Mutating a nanobody against an anti-sigma factor antagonist

Target, an anti-sigma factor antagonist from Desulfovibrionaceae (possibly a single domain): MENLTIKRLGGALLLKYAGEITLEMTADLKRRLEAELGEGEGQVRAVVIDLSAVPFMDSSGIGFLVSCNTRMKSSGKAFYLYQLSPAVEKTLGLVQLLGFFSVLPDETALTGVCE

Starting nanobody: QVQLVESGGGLVQPGGSLRLSCAASGSGFGLFDHGWYRQAPGKQRELVAHINHAGSTYYADSVKGRFTISRDNAKNTVYLQMNSLKPEDTAVYYCNEGVGIYDDDGFFDDVYILSWGQGTQVTVSS

The predicted pose of the binder on its target:
């Protein structure tokens, strides 16, 4: 998946996906994230997803984000969004989930999570 | 807040039919998944039918071939057509609105439910 970057930065995994997040993409994204979390047993305390390059997300994409949040929280770990594209922000607002997620406001906040 | 109001329940003889409706208030109807669950006395609430935002449907084995979920985005309404009703179908039926969760193979797995309706009673009595 050439549109996906995953980096381990201190105690966090930073995922950046460029493209639409629809049903077909959510399966691949979930598999990649699970593989990275499995390799980082006990080392990863947070997952951060950069959504700045996502021009469209449907209900299944939102469900993917919700399931990630739930999985991380159930493991005592944190889940953050970082840099919402205008399209993603609008979609999350329409379904009333903007307040459900923790959104990092800037690079200083991102750096703080990685430590 | 989205409000979901079910209607169309009632008393029907075995072999009969009912059509349930669920009217949703608010915006963004077409972005959501919708579903029907039921709860019989003393039992847990169980999935009956689900329709995702793209129109794909999923049914409990106990209702396949007898029940049909559909929706009308222009009316913000979800329907459950129930045919060949059996006494075992007696329950309170609830509609919901949520976002779908899919497994690693892309098959429907679960739904994160954002809102429930208050329910409508269906009684199938011989």

The site was largely helical, with a hydrophobic patch (I62, V66, L94, V95, L97, F100), a polar stretch (D58, S59, S60) and a charged flank (K30, R31, E34). The nanobody faced it with all three CDR loops. Numbering is sequential along each chain rather than by an antibody scheme, and every mutation is in the nanobody. All structures and outcomes here were computed, and none was tested in the laboratory.

Round 1. The mutation was D104Q, in CDR3. The aspartate lay against target R31, with a backbone hydrogen bond to it, and sat near the like charge of target E34. The variant came out ahead in the prediction and became the running best. Glutamine kept the R31 contacts and also reached target K30. A neutral amide probably relieved the repulsion from E34 while still suiting a polar surface.

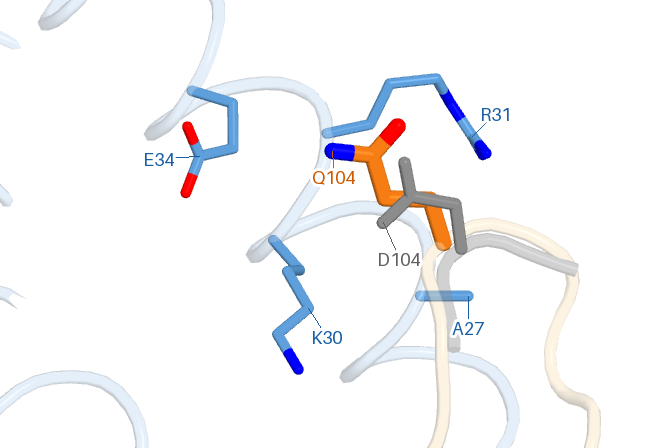
D104Q near target K30, R31 and E34, with the old side chain gray, the new one orange and target residues blue. Only one of the repeated predictions is pictured each time, with dashes for its possible hydrogen bonds; the text counts only contacts that most of the models share.

Round 2. G100K replaced a CDR3 glycine that only grazed target S59, S60 and G63. Binding was predicted to be far weaker, and the variant was dropped. No reliable bound arrangement emerged. Glycine permits backbone angles that other residues resist, so the loop may have depended on it for its shape.

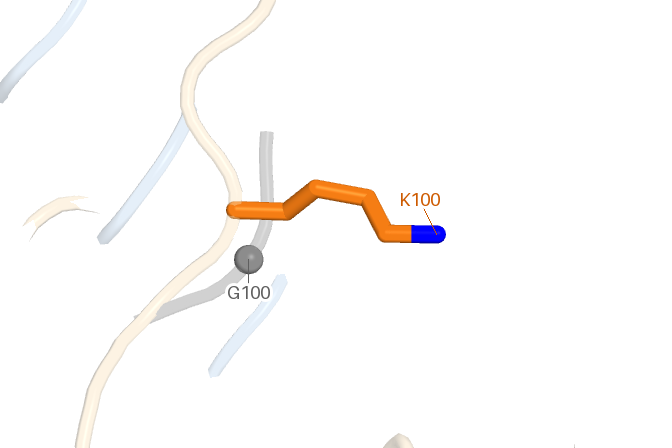
G100K, with no target residue close enough to draw.

Round 3. G100N changed the same glycine, together with L114D, which replaced a CDR3 leucine resting on target L97. The pair came out far behind in the prediction and was discarded. The nanobody could not be placed with confidence. Either losing the glycine or bringing a charge to the hydrophobic patch could have been responsible.

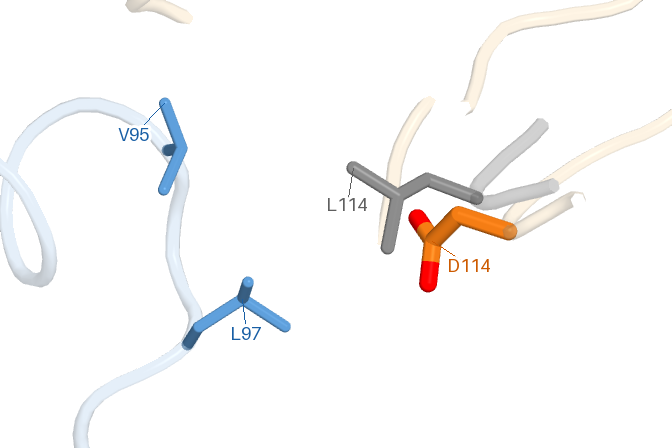
L114D beside target V95 and L97.

Round 4. G106D altered another CDR3 glycine, in slight contact with target L23 and A27. It was predicted to weaken binding greatly and was not kept. The bound arrangement was uncertain, so no new contacts could be read. Aspartate may have strained the loop or been ill suited to those nonpolar neighbours.

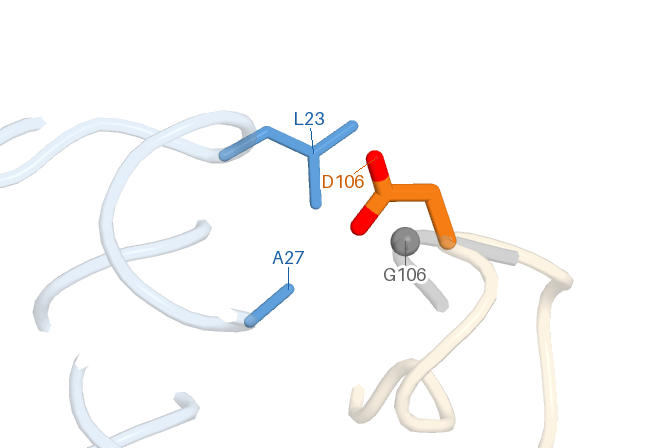
G106D near target L23 and A27.

Round 5. D105W and L114K were made together in CDR3. The aspartate had brushed target A27 and R31, and the leucine lay on target L97. This variant was predicted to bind more weakly, so the running best stood. Tryptophan found no consistent partner, while lysine stayed on L97 and hydrogen bonded to the backbone of target Q96. Elsewhere, nanobody D33 lost its hydrogen bond to target S59, and nanobody V99 left target G63. Those losses may have outweighed the new bond, though neither mutation could be singled out.

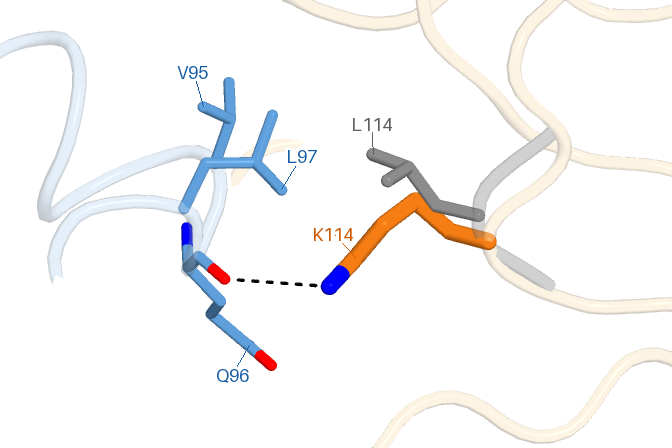
L114K beside target V95, Q96 and L97.

Round 6. L114F exchanged the leucine on target L97 for an aromatic residue. The mutation was predicted to strengthen binding and joined D104Q in the running best. Phenylalanine covered target V95 as well as L97, and nanobody F32 gained contacts with target I62, T91 and L94. The larger nonpolar ring probably filled the patch better and helped seat CDR1 beside it.

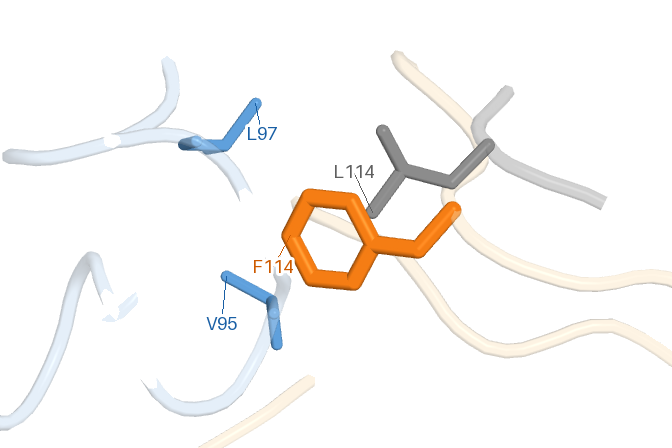
L114F beside target V95 and L97.

Round 7. F32I replaced the CDR1 phenylalanine that lay against target I62, T91, L94 and V95. Predicted binding was about the same, and F32 was retained. Isoleucine reached only V95. Nanobody L31 gained contact with target L94, while nanobody F114 lost target V95. The neighbouring leucine may have partly compensated, but a shorter contact list evidently need not mean a poorer prediction.

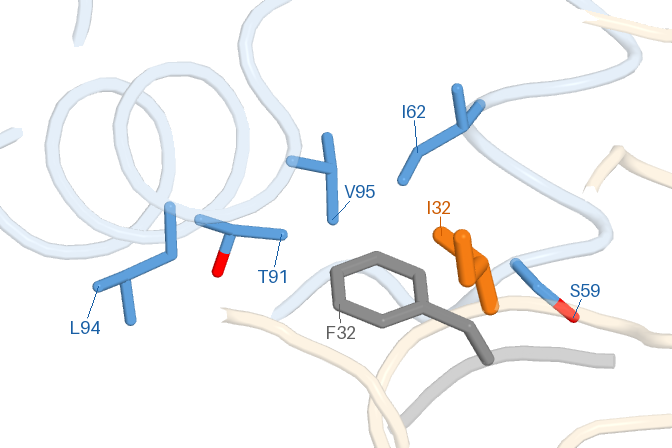
F32I among target I62, T91, L94 and V95.

Round 8. F32W enlarged that same ring on the hydrophobic patch. It came with Q104Y, replacing the glutamine that now lay along target K30, R31 and E34. In the prediction the pair fell far behind, and it was set aside. Tryptophan touched target S59 but no longer L94, tyrosine kept the glutamine's contacts, and nanobody Y102 lost target S60. Such modest changes did not explain so large a drop or show which mutation caused it.

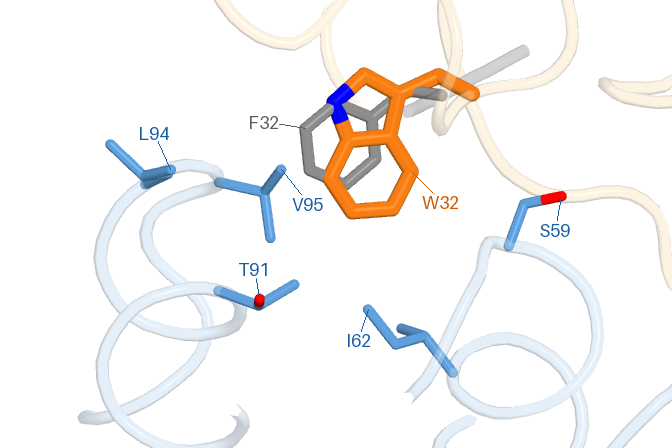
F32W among target S59, I62, T91, L94 and V95.

Round 9. D33L removed a CDR1 aspartate hydrogen bonded to target S59, and Y112R replaced a CDR3 tyrosine lying on target V66 and F100. Much weaker binding was predicted, and neither was kept. No dependable complex was obtained. Leucine's side chain cannot hydrogen bond, and arginine brought charge to a nonpolar surface, so either could have done the damage.

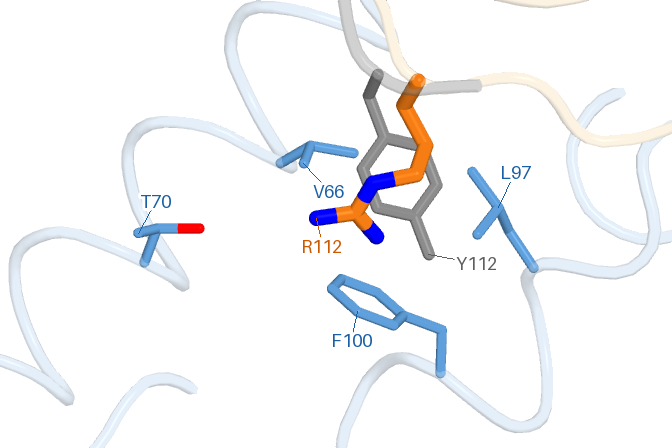
Y112R near target V66, L97 and F100.

Round 10. G100F returned to the glycine that skimmed target S59, S60 and G63. The variant came out behind in the prediction, and glycine stayed. The new ring hardly engaged those residues either. Nanobody L31 gained a backbone hydrogen bond with target S59, but nanobody F32 lost target T91 and L94. Since this bulky residue fared less badly than lysine, size alone was an unlikely explanation. Lost backbone freedom fitted all the replacements here, with charge or polarity perhaps adding to the cost.

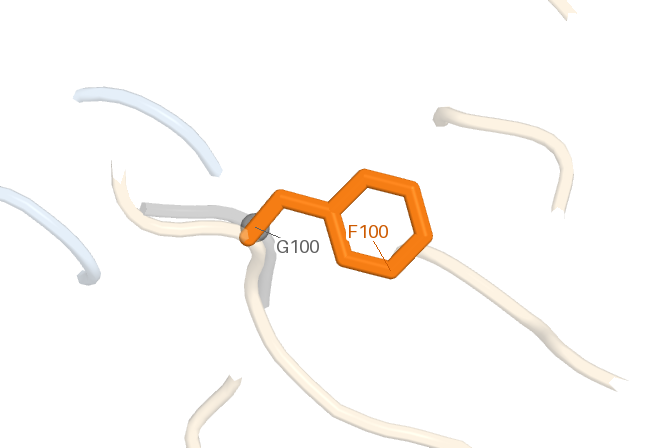
G100F, with no target residue near enough to show.

Round 11. D105Y changed the CDR3 aspartate at the fringe of target A27 and R31. The prediction was essentially level with the running best, which kept D105. Tyrosine made the same faint contacts, suggesting that the ring found little surface to bury.

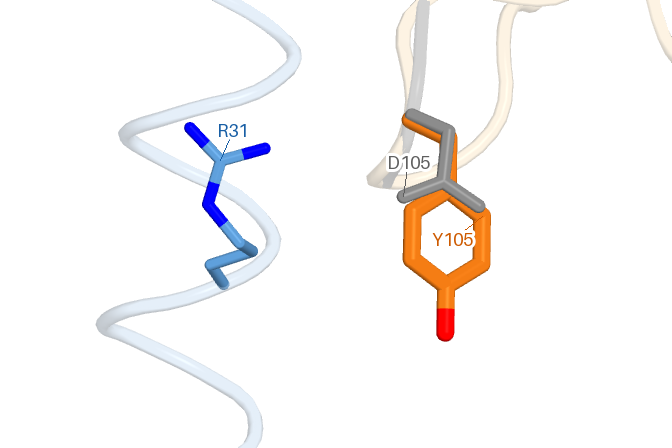
D105Y near target R31.

Round 12. L31D in CDR1 was paired with V99A in CDR3. The leucine by now only grazed target S59 and L94, while the valine pressed against target S59, I62 and G63. The variant was predicted to bind more tightly, and both mutations entered the running best. Aspartate just brushed S59, and alanine kept S59 and I62. Nanobody F114 gained target I62, although nanobody F32 lost target T91 and nanobody Y112 lost target F100. Alanine may have allowed a closer fit, or aspartate may have suited a position with little packing. Their contributions were not separated.

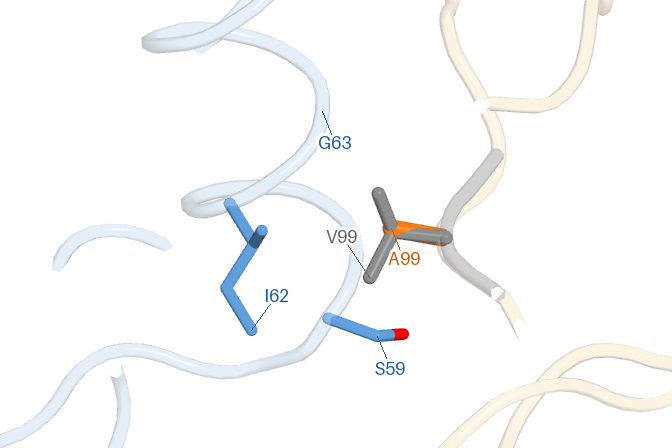
V99A beside target S59, I62 and G63.

Round 13. I101L and Y112D were combined in CDR3. The isoleucine lay across target G63 and S67, and the tyrosine on target V66 and L97. They were predicted to weaken binding severely and were rejected. The nanobody's placement became unreliable. As in round 9, a charge had replaced Y112 on the hydrophobic patch, a plausible cause, but the altered branching at position 101 could also have mattered.

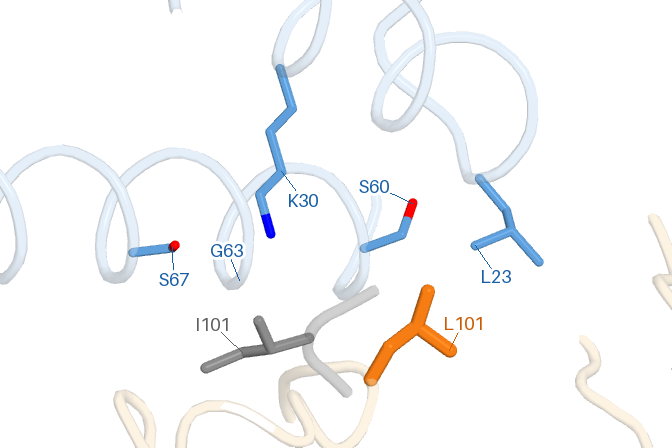
I101L near target G63 and S67.

Round 14. Y102H replaced a CDR3 tyrosine that rested on target L23 and S60 and had a backbone hydrogen bond with target K30. This variant came out far behind in the prediction and went no further. Histidine scarcely reached L23, and the nanobody shifted. Its Q104 lost target R31 and its F32 lost target L94, despite new contacts from its Q1 to target Q96 and from its D31 and F32 to target S59. The larger, less polar tyrosine ring had probably anchored this end of the loop.

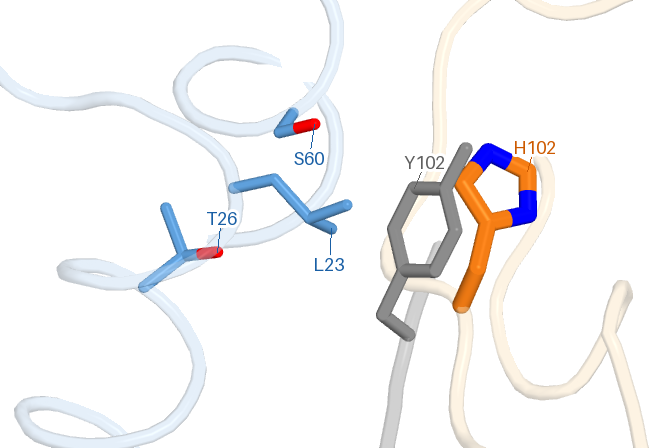
Y102H near target L23, T26 and S60.

Round 15. G98L added a side chain to a CDR3 glycine in marginal contact with target S59. The variant was predicted to bind far more weakly and was dropped. No trustworthy bound arrangement was found. Leucine may have crowded the base of the loop or restricted its backbone.

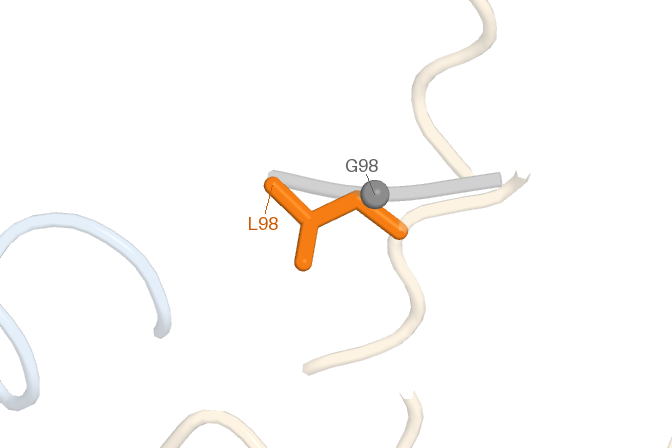
G98L laid onto the earlier design's pose, with no target residue close enough to draw.

Round 16. D105I revisited the aspartate that lightly touched target A27 and R31. It was predicted to weaken binding, so D105 remained. Isoleucine only grazed A27, and nanobody H53 gained a hydrogen bond to target S59. The contacts did not account for the decline. Since tyrosine had been tolerated, isoleucine's branching next to the backbone was a likelier cause than the lost charge.

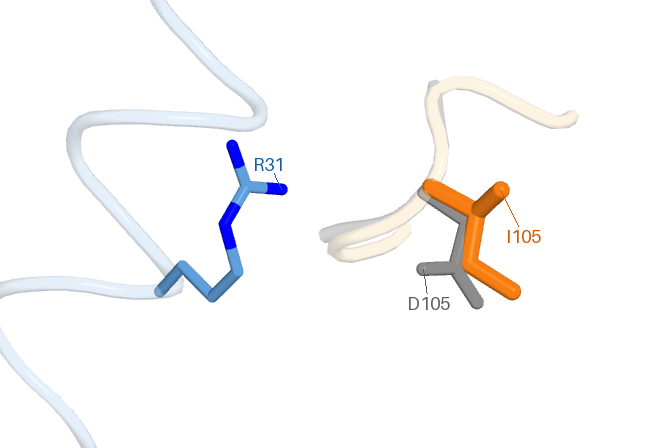
D105I near target R31.

Round 17. F114Y added a hydroxyl to the CDR3 ring that now sat on target I62 and V95. The prediction put it behind the running best, which kept phenylalanine. Tyrosine held V95 but lost I62, while nanobody Q1 picked up target Q96. The hydroxyl probably fitted poorly among nonpolar side chains, consistent with the variants that carried a charge here.

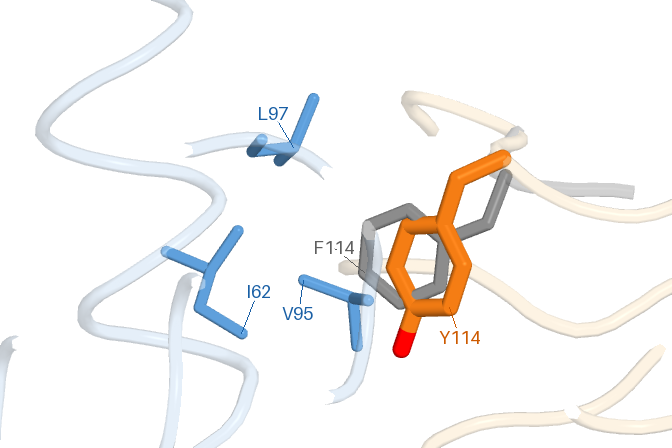
F114Y beside target I62, V95 and L97.

Round 18. H53L replaced the CDR2 histidine that lay against target D58 and hydrogen bonded to it. Weaker binding was predicted, and histidine was retained. Leucine still touched D58 but made no hydrogen bond, and nanobody Y102 lost target S60. The target's carboxylate was probably left without a polar partner.

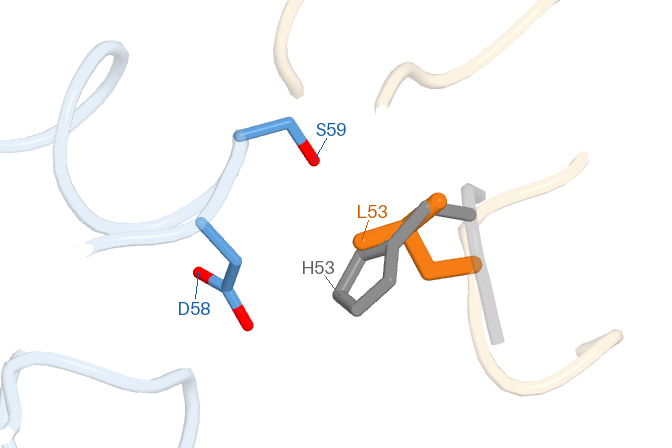
H53L beside target D58 and S59.

The best design overall came from round 12 and carried L31D, V99A, D104Q and L114F. It came out far ahead of the starting nanobody in the prediction, with a confidently modelled interface.

Final nanobody: QVQLVESGGGLVQPGGSLRLSCAASGSGFGDFDHGWYRQAPGKQRELVAHINHAGSTYYADSVKGRFTISRDNAKNTVYLQMNSLKPEDTAVYYCNEGAGIYDQDGFFDDVYIFSWGQGTQVTVSS

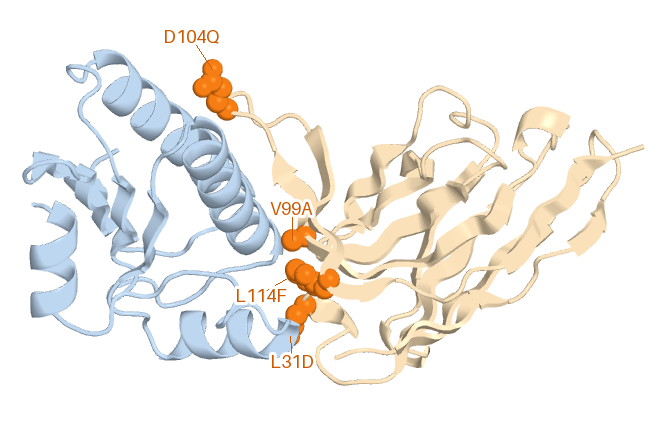
The final complex, with the target pale blue, the nanobody pale orange and side chains that differ from the start as orange spheres.

On the target's hydrophobic patch, the predictions favored nonpolar packing from nanobody F32, Y112 and F114. Position 114 did best with phenylalanine, while position 32 also accepted isoleucine. At the polar stretch they favored hydrogen bonding partners: nanobody H53 for target D58 and, less directly tested, nanobody D33 for target S59. Nanobody Y102 appeared to be an anchor on target L23 and S60, and neutral, polar Q104 suited the charged flank. Nanobody I101 covered target G63 and S67, though it was never varied alone. Small A99 and acidic D31 were favored as a pair.

The predictions argued against replacing nanobody glycines 98, 100 and 106, however slight their contacts, and against a hydroxyl at position 114 or an acid at position 104, near target E34. Variants with charges at nanobody positions 112 or 114 also fell behind, although each carried a second mutation. Larger hydrophobic side chains at the nanobody's peripheral position 105 brought no predicted gain.